# Nanobody variants against an ArnR1-like winged helix-turn-helix domain

Target, an ArnR1-like winged helix-turn-helix domain-containing protein from Ignisphaera aggregans (possibly just one domain of it): MNRKRNKLLIVMDILETLSRESIAPTRLAIHVNMPYDRLINILRELESKGLIKIVDGSHSRSVVLTDKGLKLLEELRRIKNILSEYGLL

Starting nanobody (VHH): QVQLVESGGGLVQAGGSLRLSCAASGSTFPIGYFGWYRQAPGKQRDFLAVISSKGYINYADSVKGRFTISRDNAKNTAYLQMNSLKVEDTAVYYCAATVGGAEAERYWGQGTQVTVSS

Predicted complex (target, then binder):
């Protein structure tokens, strides 16, 4: 077992970051402390589910949070608060 | 093209409240996200809150429970209700908005000063 962080926590970290700003995938990889190739696979999965959008500009890519993505983040933060109240986090 | 005007800043004593407004004009498309940020002297601009056109919200942990973001889509205006203000909340408060949903394009207001005295 080589991972310290489960996929749920990774997805929350990505959605939280994108709720604060749109960001290039390379910078997002640094923020969430993840190799770029692994991050881009997760981003494509999230995009296929309509949670984020990868936007190709003339000079660079950026990643933006969709309304569906922000809705999911809101729900996840509510669940995290509930679990914390029960001492499960 | 899109212009954002913040208002409602000023001087307030610690423990007091202020309500900031951010009016958007000049857009032919609905405003997607409104966000509130602040910048204290010598510090980086900090995220405070974001609200989508459908009303989904995220807050920075530092202000959750004290600050409330809201919006009036008919007026293209966002609000930040700030309660239990502390001296540490002293900053220039900025509104930001995105146009056209999930586009990367973001517009900024010029800011409104909030000063909290002890």
């Amino acid at each position: 077992m080589n991972r310290k962080r489960n996929k749920l926590l990774i997805v929350m970290d990505i959605l939280e970051t994108l709720s604060r700003e749109s960001i290039a995938p390379t910078r997002l990889a640094i923020h969430v402390n993840m190799p770029y190739d692994r991050l881009i696979n997760i981003l494509r999965e999230l995009e296929s589910k309509g949670l984020i959008k990868i936007v190709d500009g003339s000079h660079s890519r950026s990643v933006v949070l969709t309304d569906k993505g922000l809705k999911l983040l809101e729900e996840l933060r509510r669940i995290k608060n509930i679990l914390s109240e029960y001492g499960l986090l | 093209q899109v212009q954002l005007v913040e208002s409602g800043g000023g001087l307030v004593q610690a423990g007091g409240s202020l309500r900031l407004s951010c009016a958007a004009s000049g857009s032919t498309f609905p405003i997607g996200y409104f966000g509130w940020y602040r910048q204290a002297p010598g510090k980086q601009r900090d995220f405070l809150a974001v609200i989508s056109s459908k009303g989904y919200i995220n807050y920075a942990d530092s202000v959750k429970g004290r600050f409330t973001i809201s919006r009036d889509n008919a007026k293209n205006t966002a609000y930040l209700q700030m309660n239990s203000l502390k001296v540490e909340d002293t900053a220039v408060y900025y509104c930001a908005a995105t146009v056209g949903g999930a586009e990367a394009e973001r517009y900024w207001g010029q800011g409104t000063q909030v000063t909290v005295s002890s």

The site spans two helical stretches of the target, from Glu16 to Arg20 and from Asp67 to Asn81, along with neighboring loops and strands that include Leu65 and Thr66. In the starting design, the nanobody's CDR1 meets target residues 65 to 67, and its CDR2 lies along the helix bearing Leu70 and Arg77. Framework residues Tyr37 and Phe47 meet the target's Arg20.

All structures and binding outcomes here are computed predictions, with no measured affinity behind them. Residues are numbered sequentially along each chain, not by an antibody scheme. Each variant is built on and compared with the template, the best design up to that point.

## CDR2 and its neighbors

Lys54Leu replaces a CDR2 lysine that only grazes the target's Asp67. The variant is expected to be a weaker binder than the starting design, which remains the template. No reliable bound arrangement emerges for it. A lysine near an aspartate may offer some attraction that leucine cannot, but so faint a contact leaves the cause uncertain.

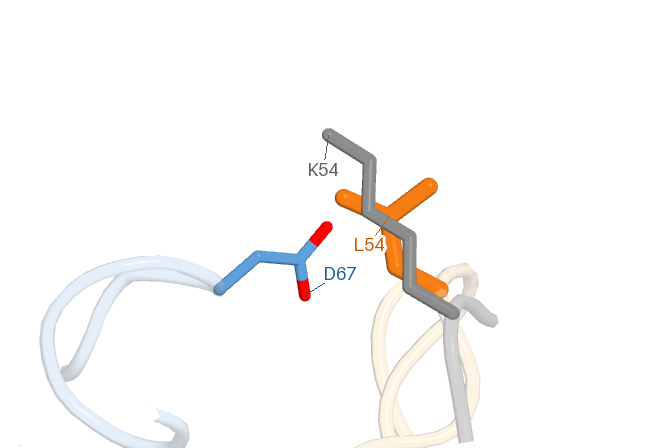
Lys54Leu beside target Asp67, with the old side chain in gray, the new one in orange and the target in blue. Throughout, dashed lines are the polar contacts of just the one model drawn; the description keeps to bonds found in a majority of the models.

Tyr33Phe+Val50Phe+Ala104Gly alters all three CDRs. The binder's Tyr33 hydrogen-bonds to the backbone of target Leu65, Thr66 and Asp67 and rests against Leu65 and Leu70. Its Val50 sits against target Ser19 and Leu70, while Ala104 skims target Ser22, Ser62 and Val64. The combination is predicted to be severely damaging and is dropped. Its position on the target is unresolved. Losing the tyrosine hydroxyl or crowding a ring into the valine's space could each be responsible, and the mutations cannot be judged separately.

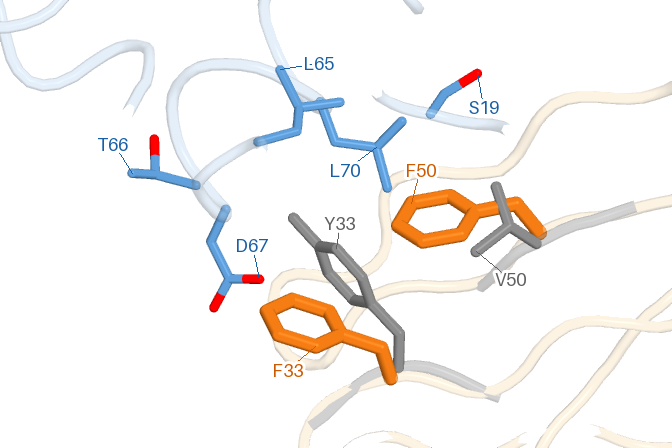
Tyr33Phe and Val50Phe overlaid on the template's pose, with target Ser19, Leu65, Thr66, Asp67 and Leu70.

Ile57Asn puts a polar amide in place of a CDR2 side chain that brushes the target's Leu70 and Glu74. This mutation is predicted to be tolerated, with no real gain, so the template keeps isoleucine. Asparagine brushes the same residues, which suggests that the interface depends little on hydrophobic bulk here.

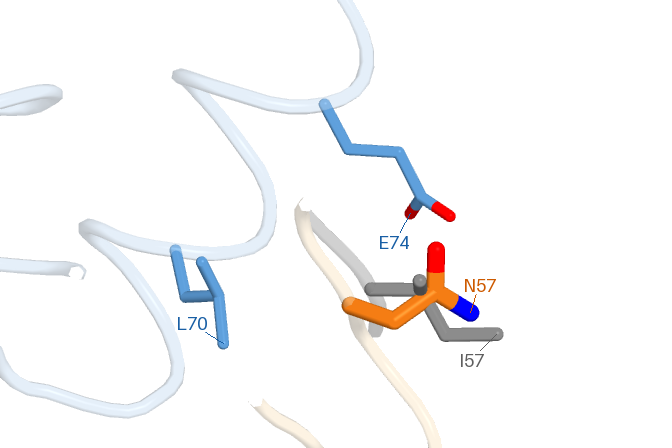
Ile57Asn near target Leu70 and Glu74.

Tyr56Ile changes the preceding CDR2 residue, whose ring lies against target Leu70, Lys71 and Glu74. A much weaker binder is expected, and the mutation is not kept. The model cannot place the variant with confidence. Isoleucine is hydrophobic but short and branched, and it probably cannot cover the helix surface as a flat ring does.

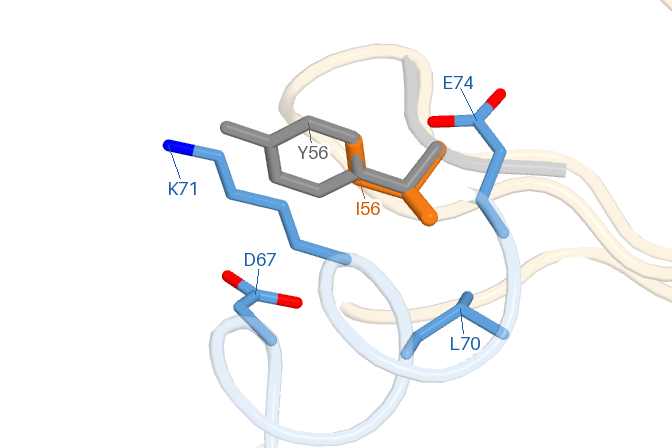
Tyr56Ile overlaid on the template's pose, with target Asp67, Leu70, Lys71 and Glu74.

Tyr56Glu exchanges that same ring on target Leu70, Lys71 and Glu74 for an acidic side chain. The prediction is that this is highly damaging, and tyrosine stays. There is again no dependable pose. Although glutamate could in principle pair with the target's Lys71, it offers little nonpolar surface to Leu70 and brings negative charge toward Glu74.

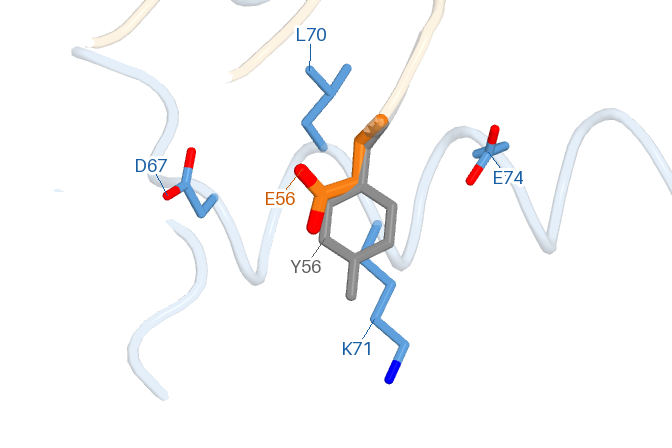
Tyr56Glu superimposed on the template's pose, among target Asp67, Leu70, Lys71 and Glu74.

Ser52Gly removes a small CDR2 side chain in marginal contact with the target's Asp67 and Leu70. The result is expected to be a far weaker binder and is set aside. It has no well-defined bound position, and the serine's slight contacts do not explain a loss this large. Serine may help shape the loop, which glycine would leave more flexible.

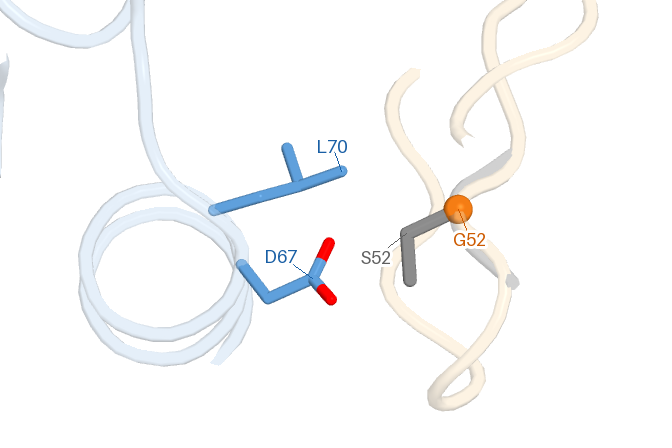
Ser52Gly overlaid on the template's pose, near target Asp67 and Leu70.

Ser53Ala+Gly55Ala+Tyr56Met reworks the CDR2 turn. The binder's Ser53 is just within reach of target Asp67, Gly55 grazes target Glu74, and Tyr56 covers target Leu70, Lys71 and Glu74. Together the mutations are predicted to be strongly damaging, so none is retained. No convincing complex is modelled. The loss fits the other replacements of Tyr56, though either alanine could contribute, especially if the turn needs glycine's backbone freedom.

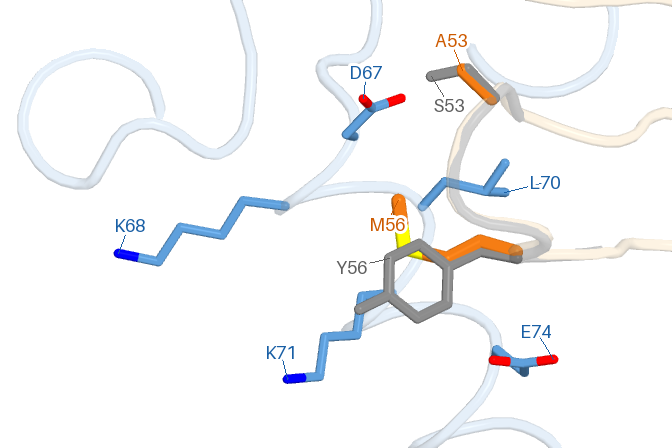
Tyr56Met and Ser53Ala overlaid on the template's pose, with target Asp67, Lys68, Leu70, Lys71 and Glu74.

Tyr59Phe removes the hydroxyl from a CDR2 residue that hydrogen-bonds to the target's Arg77 through its own backbone. Predicted binding is essentially unchanged, and the template is left alone. Phenylalanine keeps the bond, as one would expect of a main-chain interaction. Elsewhere, the binder's Tyr33 loses its hydrogen bond to the backbone of target Asp67, at no evident cost.

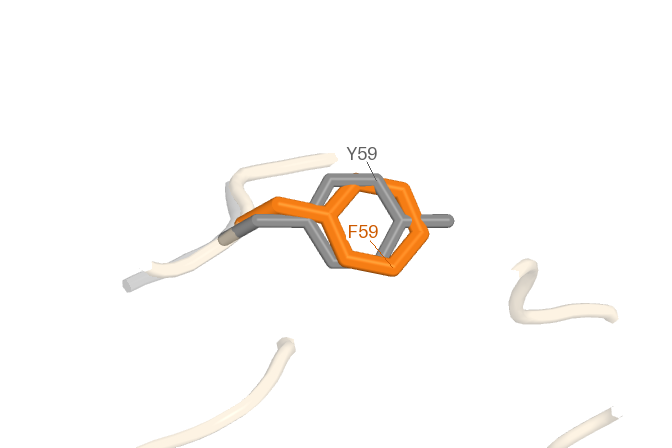
Tyr59Phe, with no target residue close enough to be drawn.

Ser52Arg+Ser53Lys+Lys54Asn adds net positive charge to CDR2. All three original residues lightly touch target Asp67, and Ser52 also grazes target Leu70. This variant is expected to be a much weaker binder and goes no further. Its placement is uncertain. Basic residues might seem suited to an aspartate, but long side chains may not fit where the serines sit. The individual effects are unknown.

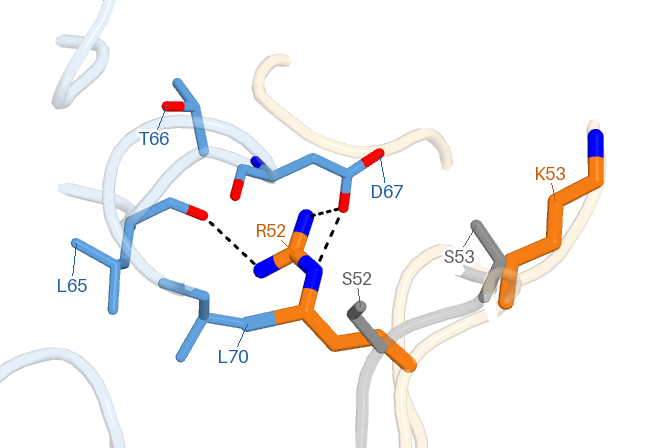
Ser52Arg and Ser53Lys near target Leu65, Thr66, Asp67 and Leu70.

## The CDR loops around target Asp67

Tyr33Arg replaces the CDR1 tyrosine that hydrogen-bonds to the backbone of target Leu65, Thr66 and Asp67 and lies against Leu65 and Leu70. The mutation is predicted to be highly advantageous, and this variant becomes the template. Arg33 retains the hydrogen bonds to the Leu65 and Thr66 backbone and the packing against Leu65. It gives up the Leu70 contact and trades the backbone bond at Asp67 for a salt bridge. Arginine probably suits this spot because its guanidinium group can donate hydrogen bonds to backbone carbonyls while also pairing with the carboxylate.

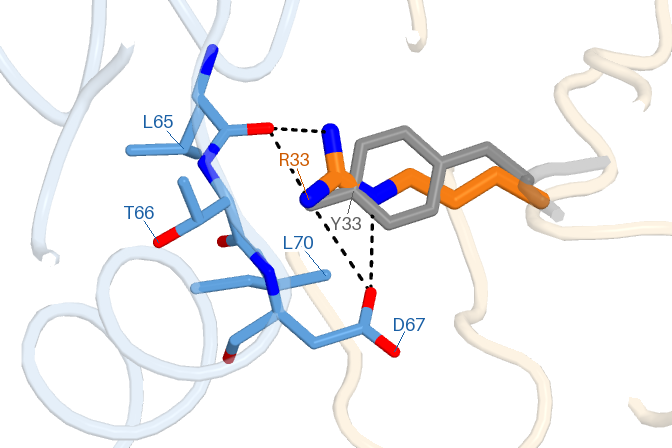
Tyr33Arg with target Leu65, Thr66, Asp67 and Leu70.

Glu105Gln neutralizes a CDR3 residue that has no consistent contact with the target. Compared with the Arg33 template, a far weaker binder is expected, so glutamate stays. The variant cannot be placed reliably, and interface contacts offer no explanation. The charge might support the conformation of CDR3 or the binder's internal electrostatics.

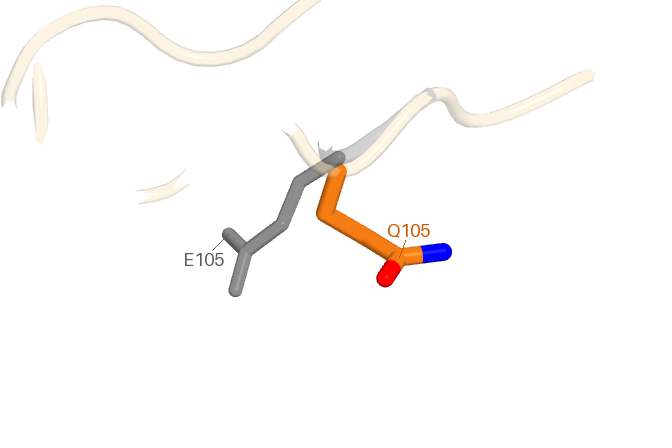
Glu105Gln overlaid on the template's pose, with no target residue near enough to be drawn.

Lys54Leu returns, now on the Arg33 template, where the binder's Lys54 makes no persistent contact with the target. It is predicted to be damaging here too and is not adopted. Leucine makes no lasting contact either. Since the mutation costs something on both templates, an indirect effect on loop behavior or overall charge seems likelier than the loss of a specific pairing.

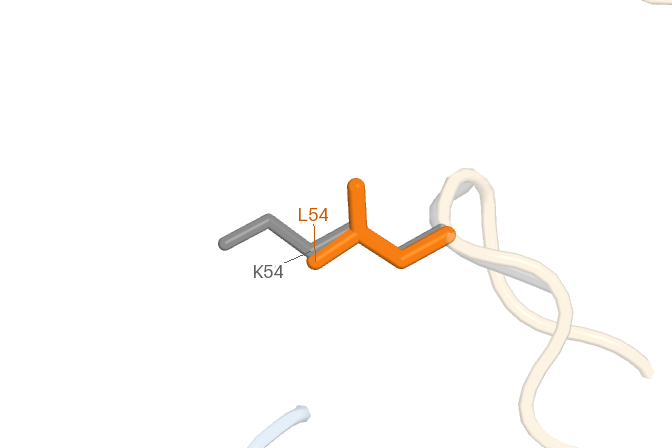
Lys54Leu, with no target residue close enough to be drawn.

Arg33Gly strips away the CDR1 side chain that bonds to the backbone of target Leu65 and Thr66, rests on Leu65 and pairs with Asp67. The variant is expected to be a much weaker binder, and arginine is retained. No trustworthy pose is found. Glycine can supply none of those side-chain interactions, which supports reading position 33 as an anchor.

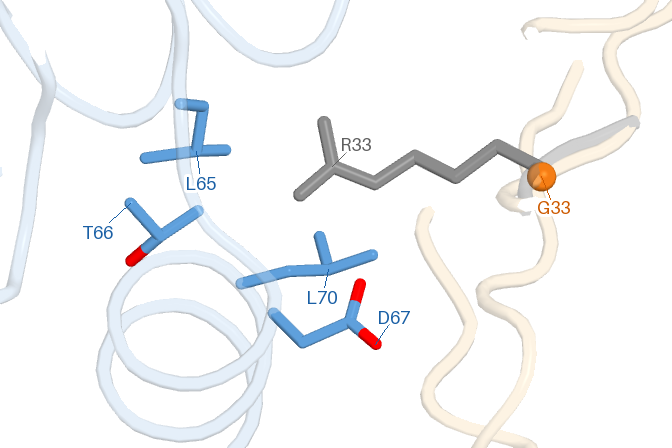
Arg33Gly overlaid on the template's pose, with target Leu65, Thr66, Asp67 and Leu70.

Gly32Tyr+Lys54Leu+Gly100Pro changes one residue in each CDR, none of which is in steady contact with the target. The set is predicted to be advantageous, and all three mutations join Arg33 in the new template. Tyr32 lies against target Asp67 and hydrogen-bonds to its backbone, Leu54 just reaches Asp67, and Pro100 stays off the target. In CDR3, the binder's Glu103 gains a salt bridge to target Lys53, and its Arg106 gains one to target Glu21.

The tyrosine adds contact where glycine had no side chain, and proline may stiffen CDR3 in a shape that favors the new charge pairs. Neither is tested alone, so the credit cannot be assigned. Leu54, unfavorable by itself, may simply be carried along.

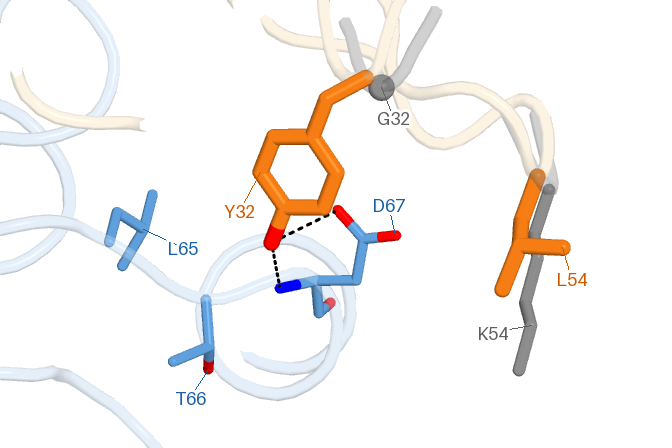
Gly32Tyr and Lys54Leu near target Leu65, Thr66 and Asp67.

## The Leu70 helix and the target's strands

Ser52Thr+Tyr56Arg+Tyr59Trp changes three CDR2 residues. In this template, Ser52 skims target Asp67 and Leu70, Tyr56 rests on target Leu70 and Lys71, and the Tyr59 backbone bonds to target Arg77. The combination is predicted to be very damaging and is discarded. Its binding geometry is unresolved. Loss of the Tyr56 ring is a plausible cause, but the branched threonine or bulky tryptophan may share responsibility.

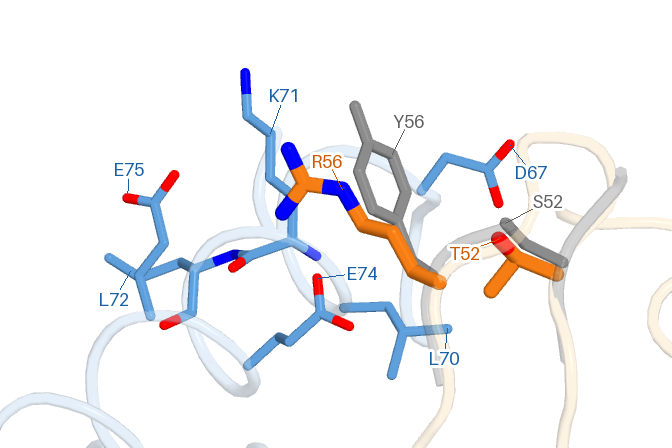
Tyr56Arg and Ser52Thr overlaid on the template's pose, with target Asp67, Leu70, Lys71, Leu72, Glu74 and Glu75.

Tyr56Lys places a flexible, basic side chain where the ring meets target Leu70 and Lys71. A far weaker binder is expected, and the template keeps Tyr56. No credible pose results. Lysine could be drawn to the target's Glu74 but repelled by its Lys71. With acidic, basic and aliphatic replacements all faring poorly, the common factor is probably the missing tyrosine ring.

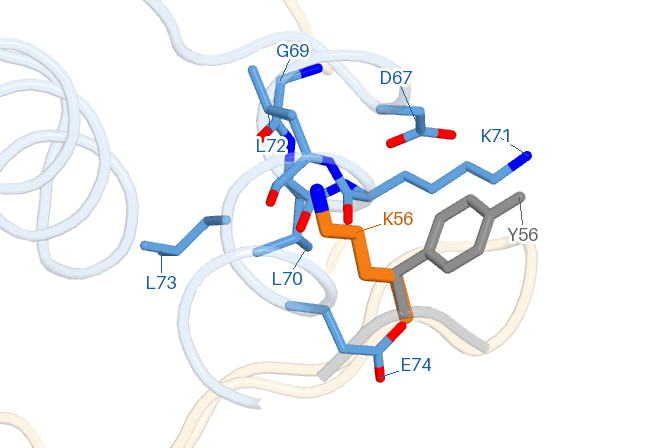
Tyr56Lys overlaid on the template's pose, with target Asp67 and residues Gly69 through Glu74.

Glu103Leu replaces the CDR3 glutamate that forms a salt bridge with target Lys53 and lies against target Val64. The mutation is predicted to be tolerated, without a clear benefit, and is not carried forward. Leucine loses the salt bridge but keeps the Val64 contact. Either the charge pair contributes little, or nonpolar packing makes up for it.

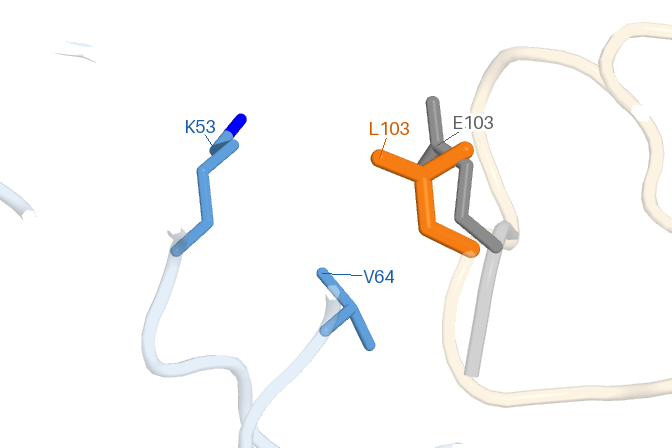
Glu103Leu with target Lys53 and Val64.

## The interface as a whole

The best design overall carries Gly32Tyr+Tyr33Arg+Lys54Leu+Gly100Pro. It is expected to be a much stronger binder than the starting nanobody, although its modelled interface is only moderately confident.

Final sequence: QVQLVESGGGLVQAGGSLRLSCAASGSTFPIYRFGWYRQAPGKQRDFLAVISSLGYINYADSVKGRFTISRDNAKNTAYLQMNSLKVEDTAVYYCAATVPGAEAERYWGQGTQVTVSS

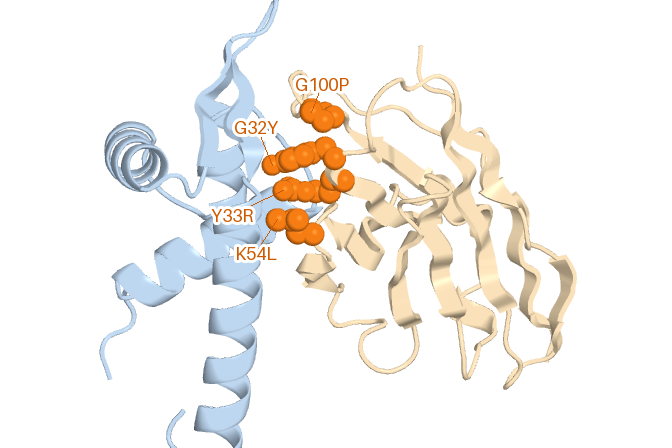
The final complex, with the target in pale blue, the binder in pale orange and the side chains that differ from the start as orange spheres.

The predictions favor two anchors on the binder. Position 33 does best with arginine, which bonds to the backbone of target Leu65 and pairs with Asp67. Position 56 favors tyrosine, lying over target Leu70 and Lys71, though other aromatics are untested. Tyr32 against target Asp67 and Pro100 in CDR3 are favored only as part of a set that also includes Leu54.

Several modelled contacts are never probed and are sensible to preserve. The binder's Asn58 hydrogen-bonds to target Glu16, Ser19 and Arg77, its Asp61 pairs with Arg77, its Tyr37 and Phe47 hold Arg20, and its Arg106 pairs with Glu21. The binder's Lys64 sits near the like-charged target Arg77, with unknown effect. Val50, against target Ser19, is changed only within an unfavorable combination.

The predictions leave room for asparagine at binder position 57, phenylalanine at 59 and leucine at 103. They argue against glycine at 33 or 52, aliphatic or charged residues at 56, Lys54Leu on its own and glutamine at 105. They also favor caution with Ser52 and Glu105, which appear to matter despite having little or no contact with the target.